A minibinder for a fungal COQ10 START domain

A tryptophan on one of the target's strands stands out in a binding site lined with phenylalanine, leucine and methionine. The target is the coenzyme Q-binding protein COQ10 START domain-containing protein from Agaricomycetes, and the binder has 64 residues in two helices.

Target sequence: MMTAALDSTHAKFFRTFPRIRYTQRQLYNLVADVNSYHFFLPFCTSSRVLTPPPPGGFTTDEPYEVEAELKVGFMGMNESYVSLVRCRPWESVQAIATSSTPLFKHLETTWGFQPASASSPHPTNAATPPIATDAEPGPNKGPTLLSIDLDYQFVNPLHAVVSKAAFERVSGMMVQAFEKRCLEVYGKGKE

Starting binder: MTEEEKEKERKKLKKRVLILFFNEVSPYLVYLYVSDDEEDYEKFVEESYKVLEELFEKIDKLFD

In silico complex, binder last:
């Protein structure tokens, strides 16, 4: 067994999807509805909010917090964890795994929703707004920039090496999928 | 390290990787879901299963 030099049991990465044609409210509502995750997210075998809904219900326009339990499973491995979920309509959903899951010193995921930037990947001059009116502020406006901030730290430093490999593999999958989508949307422009 | 200790660490590592992988793939799956791209959604799910299986196999080899 080789002991790796483990000055990086803490990892932080950021992903964006710059122009989703849905509104901030639509995206926020999907992500904030933790009870629904097991219907469409692979590996998620159970998802439920453990604490009462906020005053006015889950569709409130005021910030709130709930505790939620997720169960995940794959090939005979099963685990559950509870997160404190901080919802800020229509701007963010943040999940912070609590001490009831001993697998991580820290695991935090922040979903951000904001107007798509005027500096989109279109080749436009920053001084001239391109289609700036299609990215207006507000919860019922689109297109939307979706951002993901994942921050985690392992209890066991030896596990960080394998987890870095997993992260690199997932990043490769996402880049390939995004490039495929761009080609489908834009095409080669030739018949 | 005893065989019991190896098996306990193997399971712990697989559970950690499962939770991390779930959190890493879910944002793109949400994107595909809201985009109503059922074919690409299903392909990405299938790839996610293959990749996680590969990661579990690598973990098993660490404890051989």
């Amino acid at each position: 067994m080789m002991t790796a030099a483990l000055d990086s049991t803490h990892a932080k990465f950021f992903r964006t999807f710059p122009r989703i044609r849905y509104t901030q409210r639509q995206l926020y509502n999907l992500v904030a509805d933790v009870n629904s995750y097991h219907f469409f997210l692979p590996f998620c075998t159970s998802s439920r909010v453990l604490t009462p809904p906020p005053p006015g219900g889950f569709t409130t326009d005021e910030p709130y917090e709930v505790e939620a339990e997720l169960k995940v499973g794959f090939m005979g491995m099963n685990e559950s964890y509870v997160s404190l979920v901080r919802c800020r309509p229509w701007e963010s959903v943040q999940a912070i795994a609590t001490s009831s899951t001993p697998l991580f010193k820290h695991l935090e995921t922040t979903w951000g929703f904001q107007p798509a930037s005027a500096s989109s990947p279109h080749p436009t001059n920053a001084a001239t707004p391109p289609i700036a009116t299609d990215a207006e502020p507000g919860p019922n406006k689109g297109p939307t920039l979706l951002s993901i901030d994942l921050d985690y730290q392992f209890v066991n430093p030896l596990h960080a090496v394998v987890s870095k490999a997993a992260f690199e593999r997932v990043s490769g999958m996402m880049v390939q999928a995004f490039e495929k989508r761009c080609l489908e949307v834009y095409g080669k422009g030739k018949e | 390290m005893t065989e019991e200790e190896k098996e306990k660490e193997r399971k712990k590592l697989k559970k950690r990787v499962l939770i991390l992988f779930f959190n890493e793939v879910s944002p793109y799956l949400v994107y595909l879901y809201v985009s109503d791209d059922e074919e690409d959604y299903e392909k990405f799910v299938e790839e996610s299963y293959k990749v996680l299986e590969e990661l579990f196999e690598k973990i098993d080899k660490l404890f051989d």

All structures and outcomes here are model predictions, and experiments might show otherwise. Each mutant is compared with the template, meaning the best design so far. Mutated residues belong to the binder, and the partners they touch belong to the target.

Mutant 1. Arg16Lys/Glu47Pro/Ile59Arg replaces an arginine that hydrogen-bonds to His159 and the Leu103 backbone, a glutamate against Met173, and an isoleucine against Val162. The combination is predicted to be severely damaging, and the model cannot place the binder reliably. Proline may disrupt the second helix, though no mutation is tested alone.

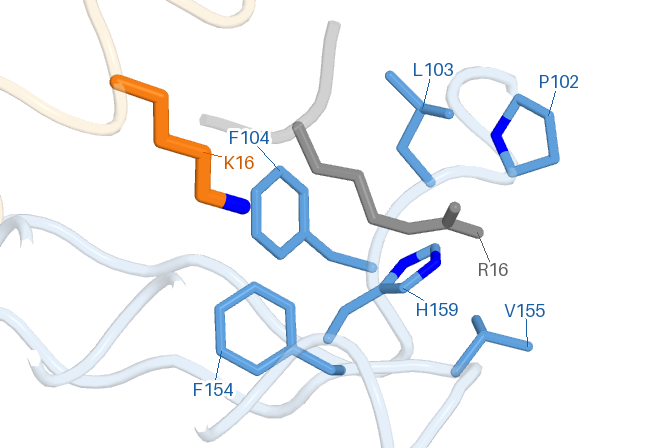
Arg16Lys, overlaid on the earlier pose near target Leu103, Phe154 and His159, with the old side chain gray, the new one orange and target residues blue. Dashes in these pictures mark polar contacts in a single prediction; a bond that most other predictions lack is treated as absent in the text.

Mutant 2. In Asn23Leu/Ser26Glu/Glu53Asp, the original asparagine hydrogen-bonds to Tyr81 and Thr109, the serine touches Leu41, and the glutamate lies against Phe74 and Met75. The mutant ranks worse. Leu23 trades its hydrogen bonds for contact with Leu107, Asp53 loses Met75, and Glu26 sits against Leu41 and Trp111. Burying a charge there is one plausible cost.

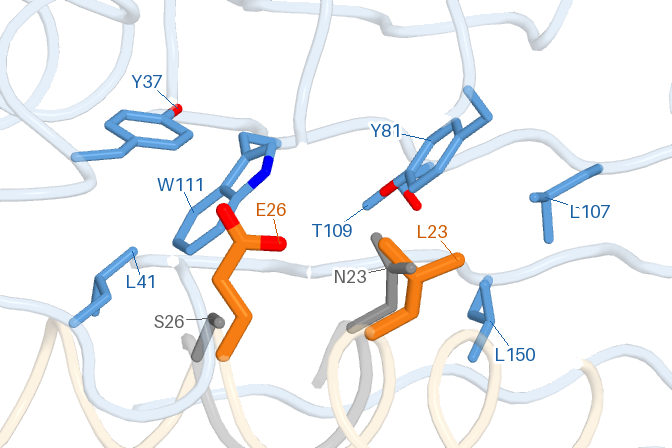
Asn23Leu and Ser26Glu near target Leu41, Tyr81, Leu107 and Trp111.

Mutant 3. Glu47Gln neutralizes a side chain resting on Met173. It is predicted to be harmless, with no clear gain. Glutamine keeps the contact, which apparently needs no charge.

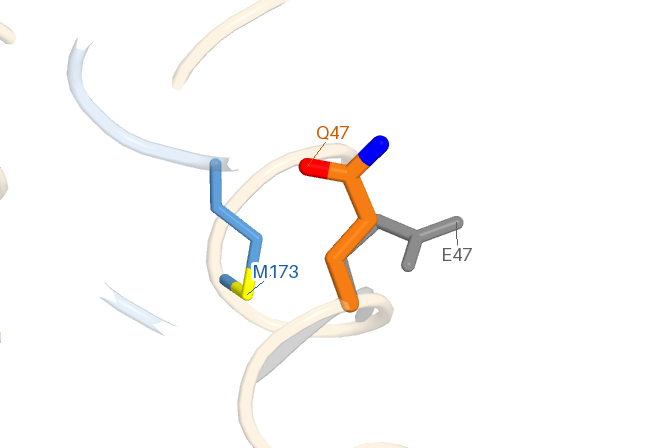
Glu47Gln beside target Met173.

Mutant 4. Lys15Val/Arg16Lys/Glu54Asn alters the salt-bridge partners of Glu79 and Arg169, along with the arginine bonded to Leu103 and His159. This set is predicted to be harmful. Lys16 preserves the hydrogen bonds, but Val15 cannot pair with Glu79 and Asn54 has no lasting partner. The lost salt bridges may be responsible.

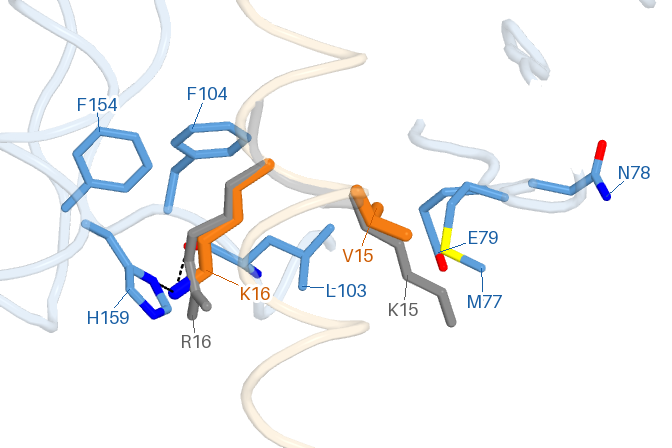
Lys15Val and Arg16Lys near target Met77, Glu79, Leu103 and His159.

Mutant 5. Leu29Tyr changes a residue lying against Pro42. It ranks better and becomes the template. Tyrosine touches the same proline, and since aromatic rings stack well on proline, a better fit is a reasonable inference. Contacts elsewhere also shift in both directions.

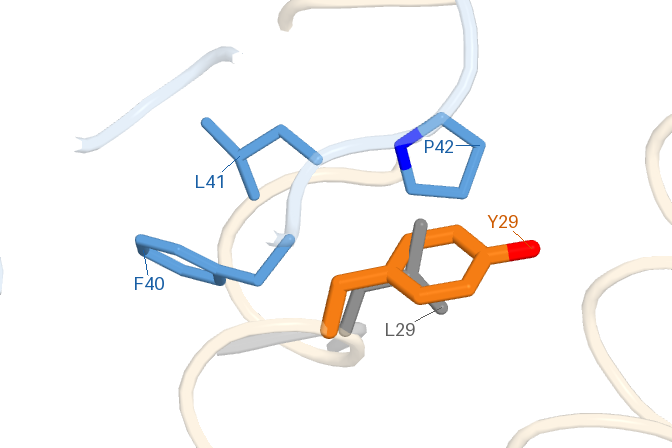
Leu29Tyr beside target Phe40, Leu41 and Pro42.

Mutant 6. Leu13Phe/Asn23Leu/Glu53Lys changes a leucine on His159, the asparagine bonded to Tyr81 and Thr109, and the glutamate on Phe74 and Met75. The trio is predicted to be advantageous, and all three join Tyr29 in the template. Phe13 additionally reaches Ser163, Leu23 nestles against Leu107 and Leu150, and Lys53 keeps both neighbors. Improved nonpolar packing may explain the gain, but credit cannot be divided. Asn23Leu also appears in mutant 2, so its company matters.

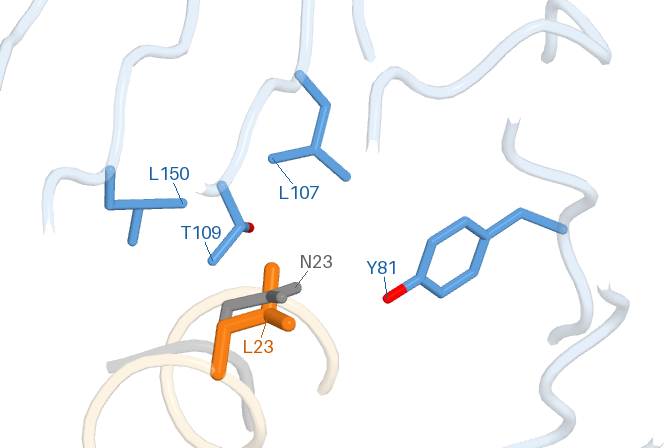
Asn23Leu among target Tyr81, Leu107, Thr109 and Leu150.

Mutant 7. Phe21Tyr adds a hydroxyl to a ring touching Phe43 and Val170. The change is predicted to be tolerated, and the template stays. Tyrosine loses Val170 but retains Phe43, which may be enough.

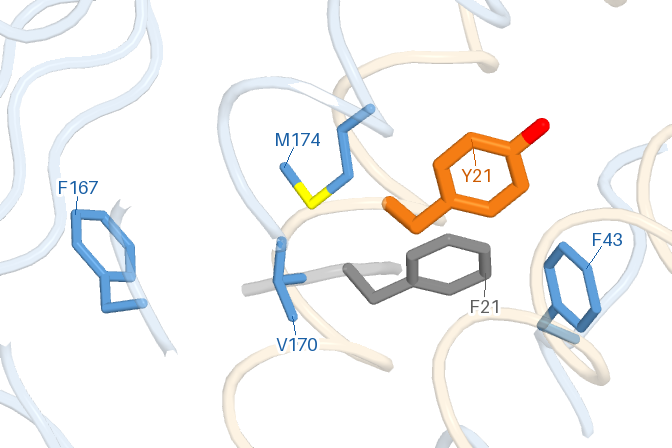
Phe21Tyr near target Phe43 and Val170.

Mutant 8. Leu32Tyr/Val51Thr/Leu52Met replaces a leucine with no regular partner, a valine on Val170 and Met173, and a leucine on Phe43 and Phe74. The ranking hardly moves, so none is kept. Tyr32 reaches Val185, Thr51 exchanges its packing for a hydrogen bond to Arg181, and Met52 covers both phenylalanines. Gains and losses may cancel.

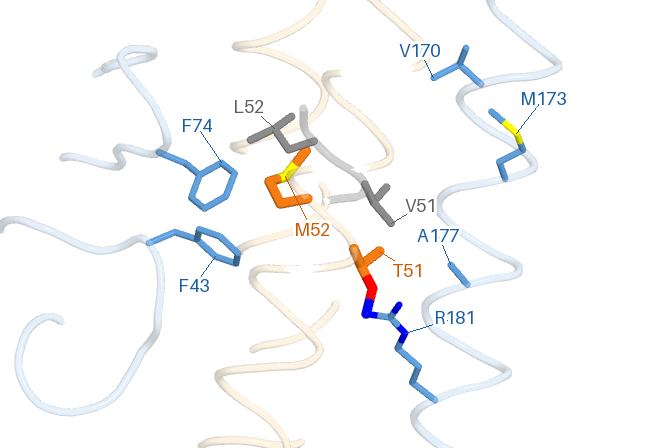
Val51Thr and Leu52Met near target Phe43, Phe74, Met173 and Arg181.

Mutant 9. Arg16Ala trims a side chain that hydrogen-bonds to His159 and touches Leu103, Phe104 and Phe154. The mutant ranks about level with the template, which remains. Alanine still meets all three nonpolar partners, suggesting that the charge and hydrogen bond are dispensable.

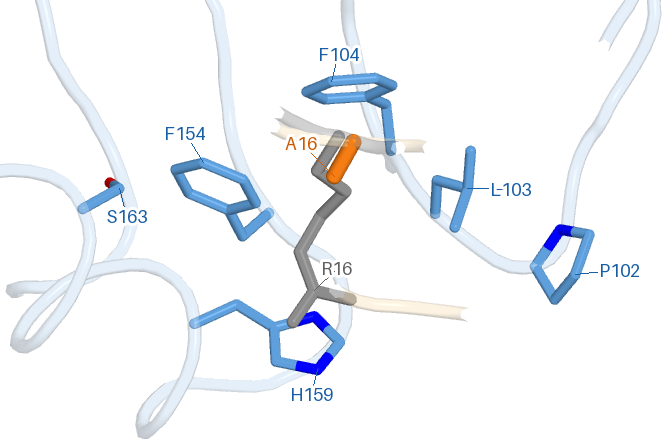
Arg16Ala near target Leu103, Phe104, Phe154 and His159.

Mutant 10. In Ile19Ala/Ser26Asn/Phe63Thr, the isoleucine initially sits against Glu79, Tyr81 and Phe104, the serine touches Leu41 and Trp111, and the phenylalanine grazes His159. The result ranks far worse. Ala19 only brushes its neighbors, Asn26 keeps its partners, and Thr63 has no stable contact. A cavity at position 19 is a likely contributor, although crowding at 26 could also matter.

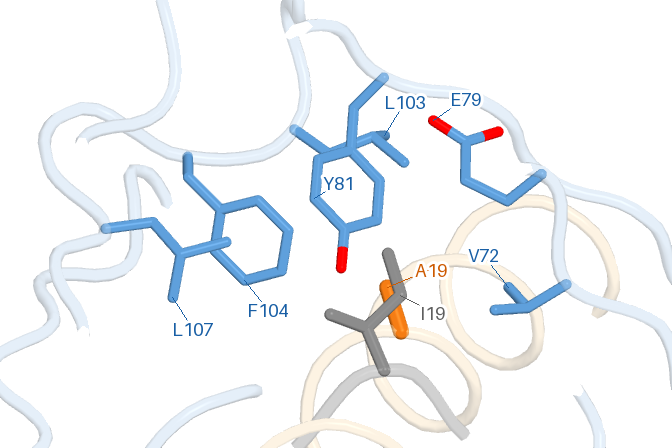
Ile19Ala among target Val72, Glu79, Tyr81 and Phe104.

Mutant 11. Glu24Tyr/Tyr49Asn/Leu52Lys removes a glutamate that pairs with Arg15 and hydrogen-bonds to Ser171, plus two residues covering Phe43 and Phe74. It is predicted to be very harmful. Tyr24 finds nonpolar partners but loses both polar bonds, Asn49 loses Phe43, and Lys52 brings charge against the aromatic pair. Any of these could be costly.

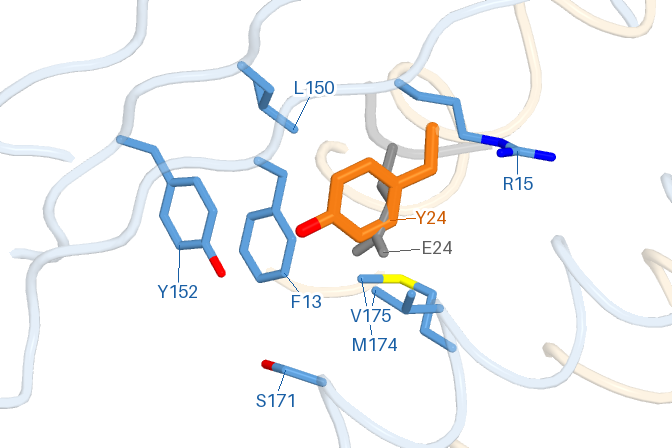
Glu24Tyr near target Arg15, Leu150, Ser171 and Met174.

Mutant 12. Leu32Tyr, now alone, replaces the leucine that lacks a consistent partner. It is predicted to be harmless but no improvement, and is set aside. The ring lies against Arg181, a contact that seems to add little.

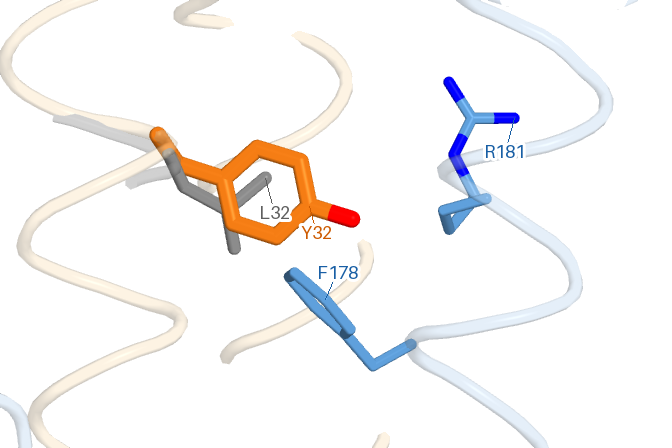
Leu32Tyr beside target Phe178 and Arg181.

Mutant 13. Arg16Tyr/Leu52Tyr/Glu54Gln alters the arginine at His159, the leucine on Phe43 and Phe74, and the salt-bridge partner of Arg169. The mutant ranks worse. Both tyrosines retain the old contacts, whereas Gln54 loses Arg169 and merely skims Met173. As in mutant 4, the broken bridge is a suspect, though the bulkier rings may also fit poorly.

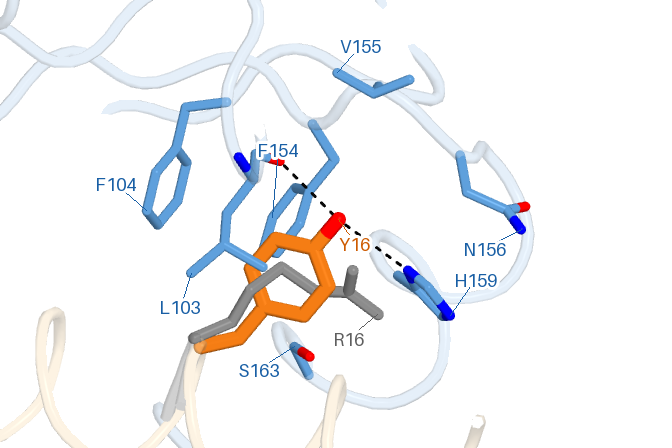
Arg16Tyr near target Leu103, Phe104, Phe154 and His159.

Mutant 14. Phe22His changes a ring surrounded by Leu41, Cys44, Leu70 and Val72. It is predicted to be tolerated, leaving the template unchanged. Histidine keeps only Leu41 and Val72, and the contacts do not explain why this costs so little.

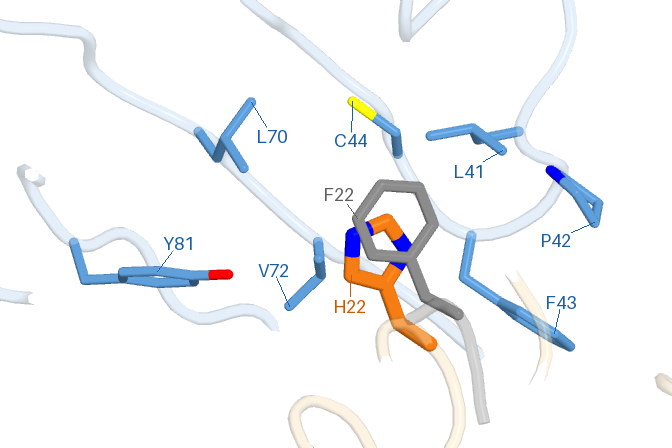
Phe22His among target Leu41, Cys44, Leu70 and Val72.

Mutant 15. Ser35Tyr enlarges a residue that touches Tyr22 and hydrogen-bonds to it through the backbone. The mutant ranks about the same and is not retained. Tyrosine adds contact with Ile20 and bonds to the Arg21 backbone instead, apparently an even trade.

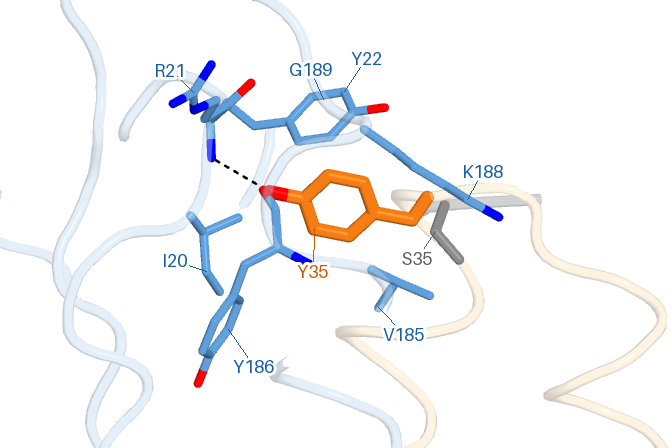
Ser35Tyr near target Ile20, Arg21 and Tyr22.

The best design is mutant 6, which carries Leu13Phe/Asn23Leu/Leu29Tyr/Glu53Lys. It ranks far better than the start, and its interface is predicted with confidence.

Final binder: MTEEEKEKERKKFKKRVLILFFLEVSPYYVYLYVSDDEEDYEKFVEESYKVLKELFEKIDKLFD

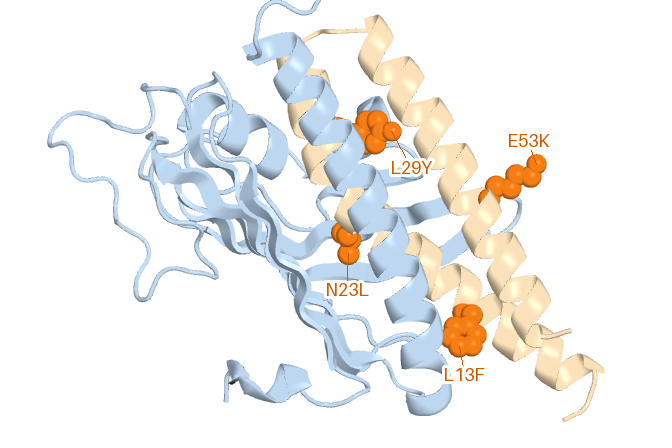
The final complex, with the target pale blue, the binder pale orange and side chains that differ from the start as orange spheres.

The predictions favor a largely nonpolar first helix, with binder Leu18, Ile19, Leu20 and Leu23 filling the site and a tyrosine at 29 against target Pro42. Tyr29 is the only mutation predicted to be helpful alone, while Phe13, Leu23 and Lys53 are supported as a group. On the second helix, the predictions favor Tyr49 and leucine or methionine at 52, covering target Phe43 and Phe74. They also favor keeping binder Lys15, Glu24 and Glu54 paired with target Glu79, Arg15 and Arg169, respectively.

Binder positions 16, 21, 22, 32, 35 and 47 each accept a tested replacement without gain. The changes to avoid, all inferred from combined mutations, are proline within the second helix, a small residue at 19, larger polar residues at 26, charge at 52, and loss of the acids at 24 and 54.